Scientist: The target is an ester cyclase from Actinomycetes: MLATQIHQRQWKAVEKYDWEDMRSLYHPDYIYTDNTGTQFPETDTPVAVMRHLHTAFPDVRFSYQDFHSGKADTVSVVEVVCRGTHLGPLGDIPPTGRTVVSHACHVIEVRDRLIYRERDYFDTLSILRQIGAASGR

The starting nanobody is: EVQLVESGGGLVQPGGSLTLSCAASGFTFSNADMAWYRQAPGKKRELVAGVLRNGDTYYMDSVKGRFTISRDNAKNSVYLQMNSLRAEDTAVYYCAASPGPLFLSLYWGQGTLVTVSS

Backbone model:
């Protein structure tokens, strides 16, 4: 009922571009932690990130391995594979037309039936390499 | 208020070297991805090199091996060491910052001119 169901509803909202439904899922004390460990307390941050992703990759599709519950169903984890074509700007990087596949591990913690904490794990450099930026080092 | 101030541009001969600096303020520097872009006359602005907040670097093929990007979080600064300069490196170089996730919230500096000429 709780964490995994809310998590599935979150990703369904992302897939449907239903930003109003997505916004409704966040706790007022929400914090997002991105793939670098940087924290963002604004509840609109996750919607802004997903809208940005859809702008950069208008054909983006998500594949889910499994939703795993933990901590008495207050935590949900999903492994997501994101596939898309770089057809819009990613930040200020102009579209390259290249296909991107990104693997992510996405975690939520639920409190009061709302997303209270969210953590995202993915490799930004892998995305940059796939769109044609050469890796350093 | 976010501010990015580039410096170190100038006239240099082919084969020469130059170091660009960008001093940043108005955001938590260590939480931002940083990059250098350039715009040559009559061309679109293009990515040159970047350094992610975790320290990972990336370069366009045309500069890889000649340019080195680095950051100093204690000084809120990013640098571009440019070696083996060529005439085609002539451009206005811009510092860019993204303190948001996945390049969200992009900010720009005013630019510094680099001219590579005999």
């Amino acid at each position: 009922m709780l964490a995994t169901q809310i998590h599935q509803r979150q990703w369904k909202a992302v897939e449907k571009y239903d930003w109003e439904d997505m916004r409704s899922l966040y706790h007022p004390d929400y914090i997002y932690t991105d793939n670098t460990g940087t924290q963002f307390p604004e509840t609109d941050t996750p919607v802004a990130v997903m809208r940005h992703l859809h702008t950069a990759f208008p054909d983006v599709r998500f594949s889910y391995q499994d939703f795993h519950s933990g901590k008495a169903d207050t935590v949900s984890v999903v492994e997501v594979v994101c596939r898309g074509t770089h057809l819009g700007p990613l930040g200020d990087i102009p579209p390259t037309g290249r296909t991107v596949v990104s693997h992510a591990c996405h975690v939520i913690e639920v409190r009061d039936r709302l997303i209270y904490r969210e953590r995202d794990y993915f490799d930004t450099l892998s995305i940059l390499r796939q769109i044609g930026a050469a890796s350093g080092r | 208020e976010v501010q990015l101030v580039e410096s170190g541009g100038g006239l240099v001969q082919p084969g020469g070297s130059l170091t660009l600096s960008c001093a940043a303020s108005g955001f938590t520097f260590s939480n931002a991805d940083m990059a250098w872009y350039r715009q040559a006359p009559g061309k679109k602005r293009e990515l040159v090199a970047g350094v992610l907040r975790n320290g990972d670097t990336y370069y366009m093929d045309s500069v890889k091996g000649r340019f080195t990007i680095s950051r100093d979080n204690a000084k809120n600064s990013v640098y571009l060491q440019m070696n083996s300069l060529r005439a085609e490196d002539t451009a206005v170089y811009y510092c860019a910052a993204s303190p948001g996730p996945l390049f969200l919230s992009l900010y720009w500096g005013q630019g510094t001119l680099v001219t590579v000429s005999s």

How does it sit?

Colleague: Structures and binding outcomes here are all predictions, without experimental backing. Numbering runs sequentially along each chain, not by an antibody scheme.

In the binder's CDR2, L52, D56 and Y58 lie against the target helix bearing T124, L125 and L128. Binder R53 forms a salt bridge with target D34, while T57 and Y59 make backbone hydrogen bonds to the target's tail. CDR3 residues P101 to L104 cover a largely hydrophobic surface including target F40, V49, H52, L90 and F122. Binder L106 and W108 meet the target loop around D92.

Scientist: What is the predicted binding consequence of L106D?

Colleague: Improvement. Leucine rests against target G91 and D92. Aspartate keeps touching D92 and hydrogen-bonds to its backbone, and binder W108 gains a hydrogen bond to D92 too. These bonds plausibly outweigh having two negative charges close together. This candidate becomes the parent, the design that receives further edits.

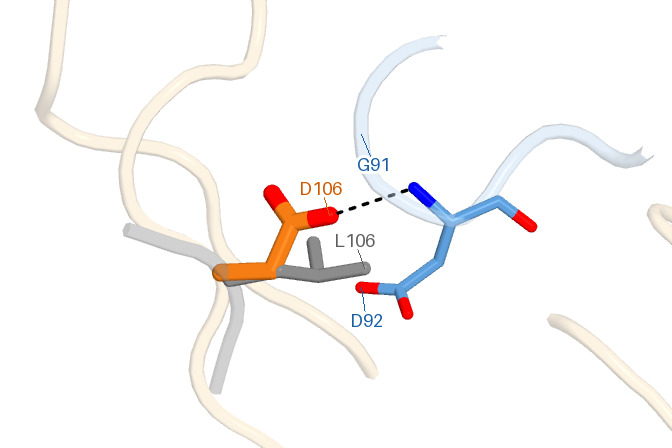
L106D beside target G91 and D92, with the old side chain gray, the new one orange and target residues blue. The close-ups each come from a single predicted structure, whose polar contacts are dashed; a bond that most other predictions lack is treated as absent in the text.

Scientist: How would you characterise the effect of L52Y?

Colleague: Very unfavourable: predicted binding suffers badly. The parent's leucine nestles against target T124, L125 and L128, whereas the tyrosine candidate cannot be placed reliably. There may be too little room beside this helix for an aromatic ring. L52 stays.

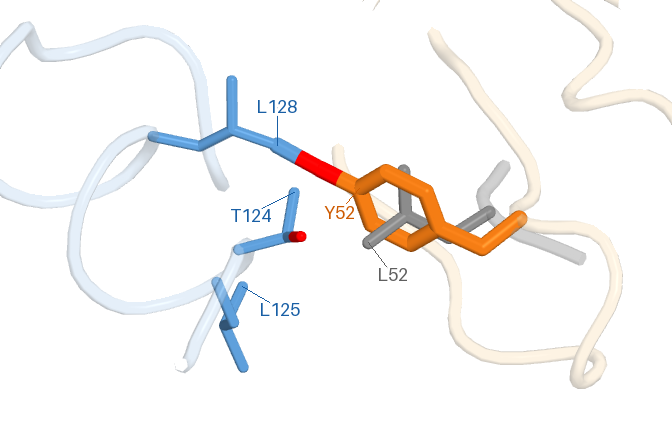
L52Y with target T124, L125 and L128.

Scientist: How does L52Y together with Y58L compare with the parent?

Colleague: It is predicted to bind far more weakly. Besides changing position 52, it removes the ring that meets target L128 and A133, and no dependable pose emerges. Since L52Y is so damaging alone, this says little about Y58L. Neither edit is kept.

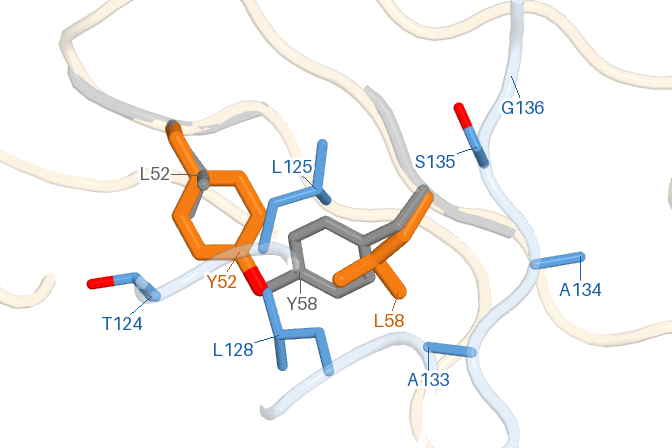
L52Y and Y58L laid onto the parent's pose, near target T124, L125, L128 and A133 to G136.

Scientist: True or false: L104V strengthens binding.

Colleague: False; modelled binding gets much weaker. This CDR3 leucine reaches A48 and H52 on a target helix. Valine is shorter and branches nearer the backbone, but its pose is too uncertain for contacts to explain the loss. The parent stands.

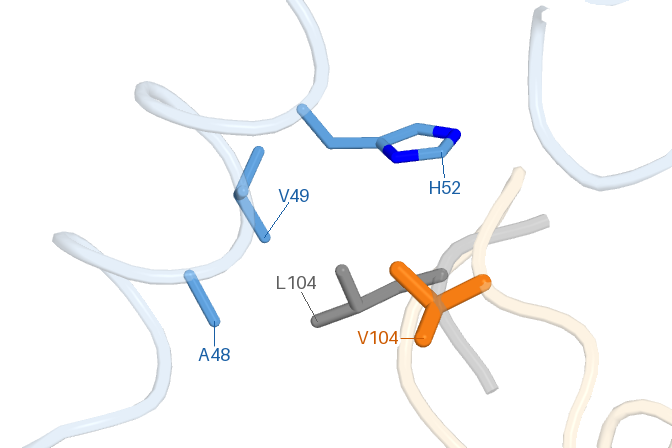
L104V with target A48, V49 and H52.

Scientist: Does binding go down after Y58L with L102V?

Colleague: Yes, it is predicted to fall sharply. Binder Y58 lies against target L128 and A133, while binder L102 touches target F122 and hydrogen-bonds through its backbone to H52. The candidate has no trustworthy pose. Both replacements are smaller and may leave gaps, but either could be responsible. Both are dropped.

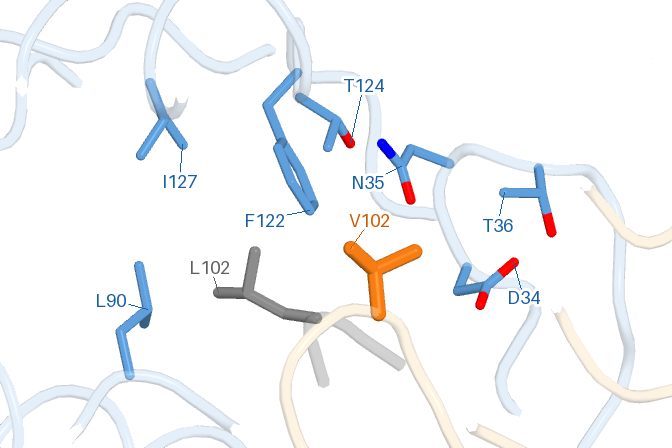
L102V near target D34, L90, F122, T124 and I127.

Scientist: What is the prediction for L104T with S105K?

Colleague: Improvement. Threonine touches target V49 and H52 in place of A48 and H52, and binder P101 gains target T45. Position 105, also in CDR3, has no consistent contact either way. Threonine resembles valine in shape, so its hydroxyl or the neighbouring lysine may make the difference, but neither edit is isolated. Both carry forward.

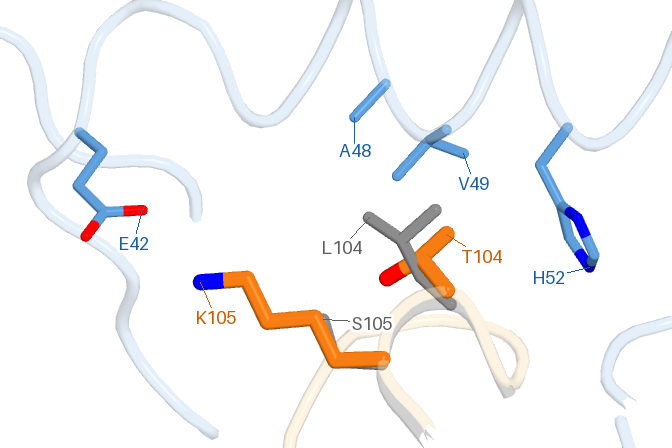
L104T and S105K with target E42, A48, V49 and H52.

Scientist: What sort of effect does R53Y have?

Colleague: A strongly unfavourable one for computed binding. The CDR2 arginine pairs with target D34, touches T36 and hydrogen-bonds to T38. Tyrosine cannot supply the positive charge for that salt bridge, which may be why the candidate finds no convincing placement. The parent keeps R53.

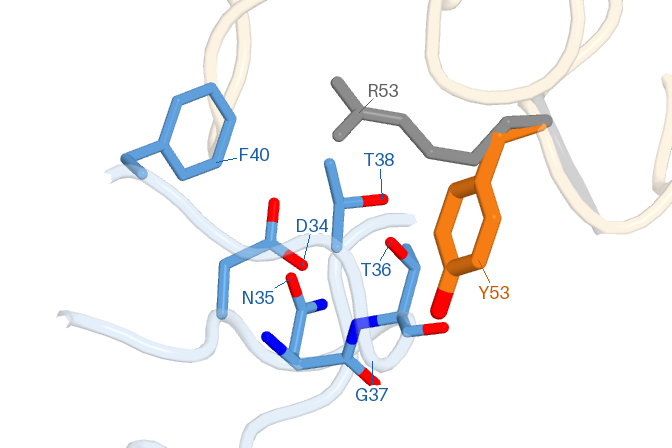
R53Y laid onto the parent's pose, near target D34, T36, T38 and F40.

Scientist: How does the D106N candidate bind relative to the parent?

Colleague: It is expected to bind more tightly. Asparagine still rests on target D92, without the clash of like charges. It loses the hydrogen bond to that residue's backbone; binder P101 also loses target D34, and binder L102 its bond to target H52. Relief from repulsion seems to be worth more than those contacts. N106 joins the parent.

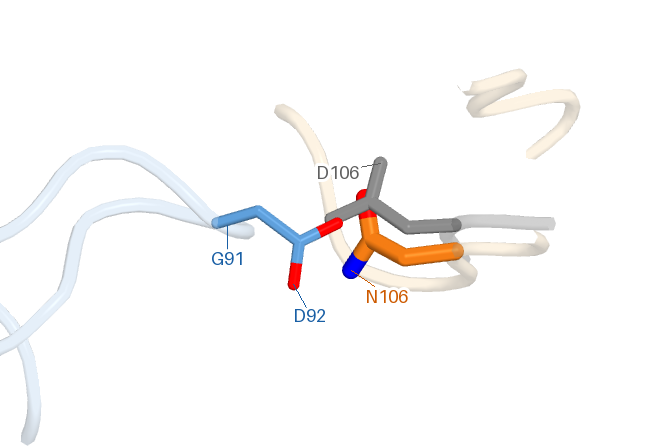
D106N with target G91 and D92.

Scientist: True or false: L52N with F103Y strengthens binding.

Colleague: False; predicted binding is far weaker. Binder L52 and F103 converge from CDR2 and CDR3 on target T124 and L128, with F103 also reaching L90. Both edits bring polar groups to this mostly greasy patch, where burying them is probably costly. The new pose is unreliable, and the two effects cannot be separated. Neither edit stays.

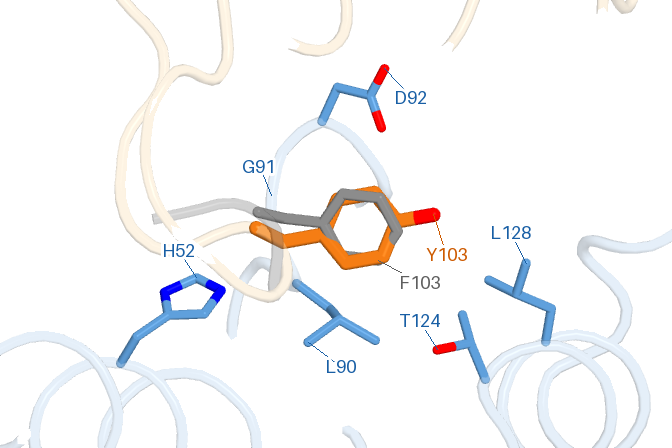
F103Y near target H52, L90, T124 and L128.

Scientist: After P99L, does binding go down?

Colleague: No, modelled binding goes up instead. Proline and leucine alike only graze target F40. Elsewhere, binder L102 regains its backbone bond to target H52 but loses F122, and binder T104 loses target V49. Removing proline's constraint may let CDR3 settle differently, though the contacts offer no clear explanation. L99 carries forward.

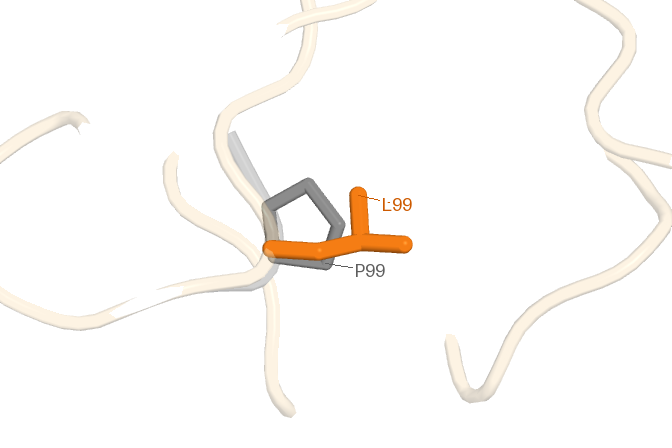
P99L, with no target residue near enough to draw.

Scientist: What does F103E do to predicted binding?

Colleague: Decline. It is a steep one. Phenylalanine sits among target L90, T124 and L128, and with glutamate the binder has no settled position. A charge is probably a poor substitute for a ring between two leucines. F103 remains.

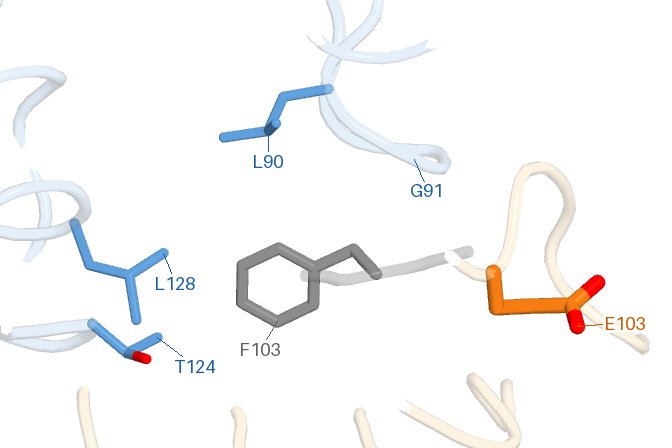
F103E laid onto the parent's pose, with target L90, G91, T124 and L128.

Scientist: How would you characterise L102F?

Colleague: Neutral: computed binding is about the same. The parent's leucine engages target H52 through its backbone, while phenylalanine reaches a hydrophobic pocket of target L53, L90, F122 and I127. The ring fits, but the extra contact brings no clear advantage, perhaps because the hydrogen bond no longer appears. The parent retains L102.

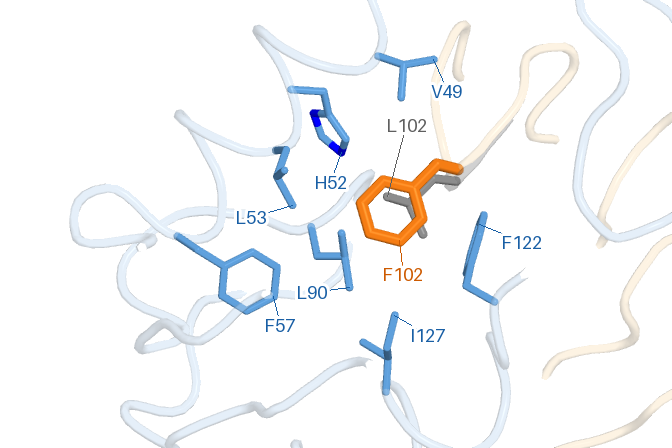
L102F among target H52, L53, L90, F122 and I127.

Scientist: How does L99I compare with the parent?

Colleague: It is predicted to bind much as the parent does. Isoleucine, like leucine, merely brushes target F40, so the branching of this side chain seems to matter little. The edit is not adopted.

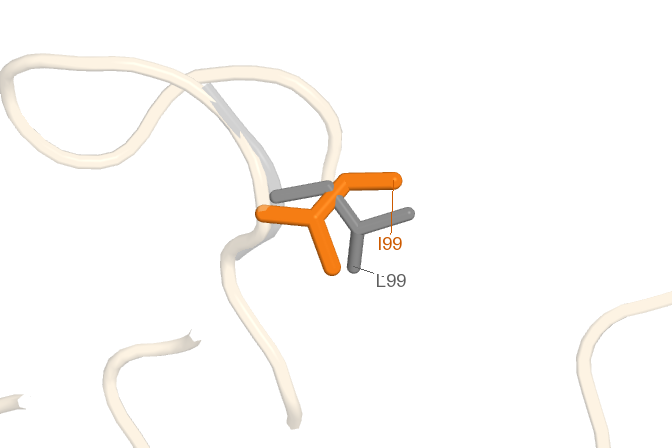
L99I, with no target residue close enough to show.

Scientist: True or false: F103T strengthens binding.

Colleague: False; expected binding weakens greatly. Threonine is probably too small and polar to span target L90, T124 and L128 as the ring does, and the candidate cannot be positioned with confidence. Even an uncharged replacement fares poorly here, so the parent is unchanged.

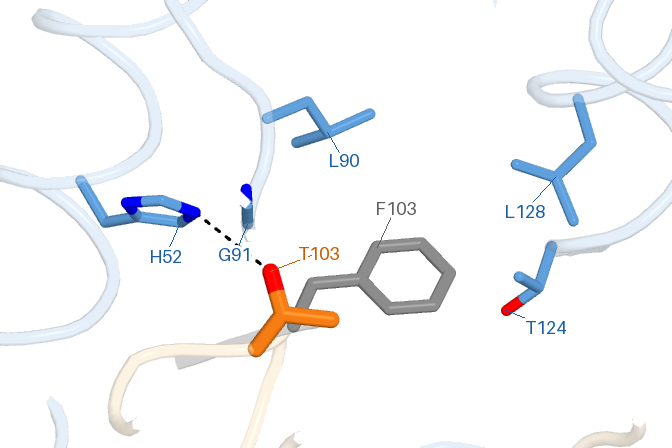
F103T near target H52, L90, T124 and L128.

Scientist: Does binding drop with D56S and G100A together?

Colleague: Yes, predicted binding drops a long way. In CDR2, aspartate leans on target L125, which serine hardly reaches. In CDR3, glycine and alanine both just skim target F40. Binder L102 gains target F122 and binder T104 gains A48 and V49, but P101 loses target T45 and N106 loses target D92. The cause could be the lost L125 contact or a CDR3 shift around the added methyl group. Neither edit is isolated, and neither is kept.

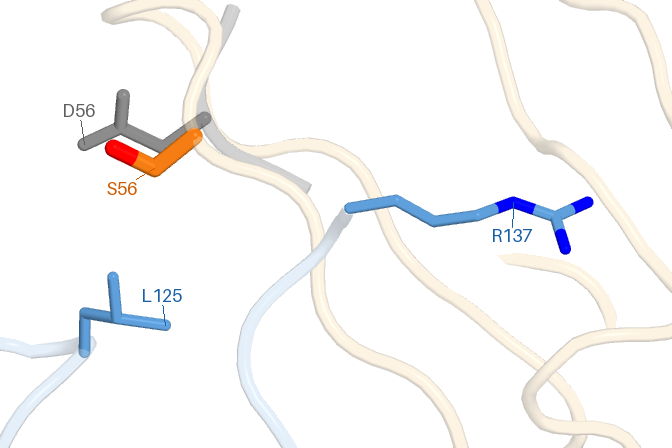
D56S with target L125 and R137.

Scientist: Which design comes out best overall?

Colleague: The one carrying P99L, L104T, S105K and L106N, the last by way of aspartate. It is predicted to bind far better than the start, with a confidently modelled interface.

Its sequence is: EVQLVESGGGLVQPGGSLTLSCAASGFTFSNADMAWYRQAPGKKRELVAGVLRNGDTYYMDSVKGRFTISRDNAKNSVYLQMNSLRAEDTAVYYCAASLGPLFTKNYWGQGTLVTVSS

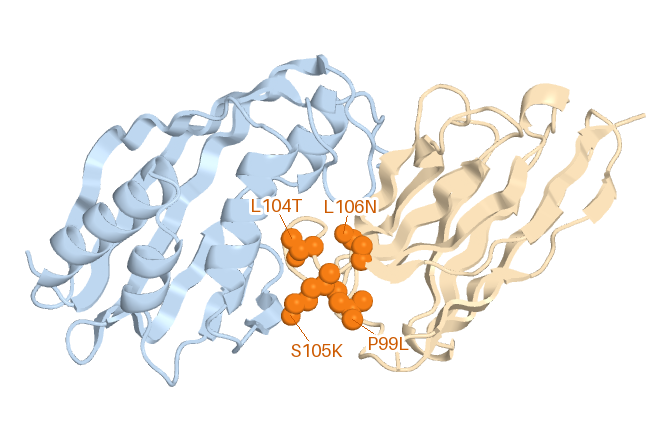
The whole final complex, with the target pale blue, the binder pale orange and side chains that differ from the start as orange spheres.

Scientist: So what does this target want from a binder?

Colleague: The predictions favour a hydrophobic centre, with binder L52 and F103 against target T124 and L128, and a positive R53 facing target D34. Around these, the best design keeps Y58 on the helix, P101 near target F40, and the CDR2 backbone bonds to the tail. Beside target D92, binder position 106 does best polar and neutral: asparagine over aspartate, and aspartate over leucine. Position 99 favours leucine or isoleucine over proline, position 102 accepts leucine or phenylalanine, and T104 with K105 is favoured as a pair.

They argue against tyrosine at binder 52 or 53, glutamate or threonine at 103, and valine at 104. They also disfavour L52N with F103Y, Y58L with L102V, and D56S with G100A, without showing which member of each pair is to blame.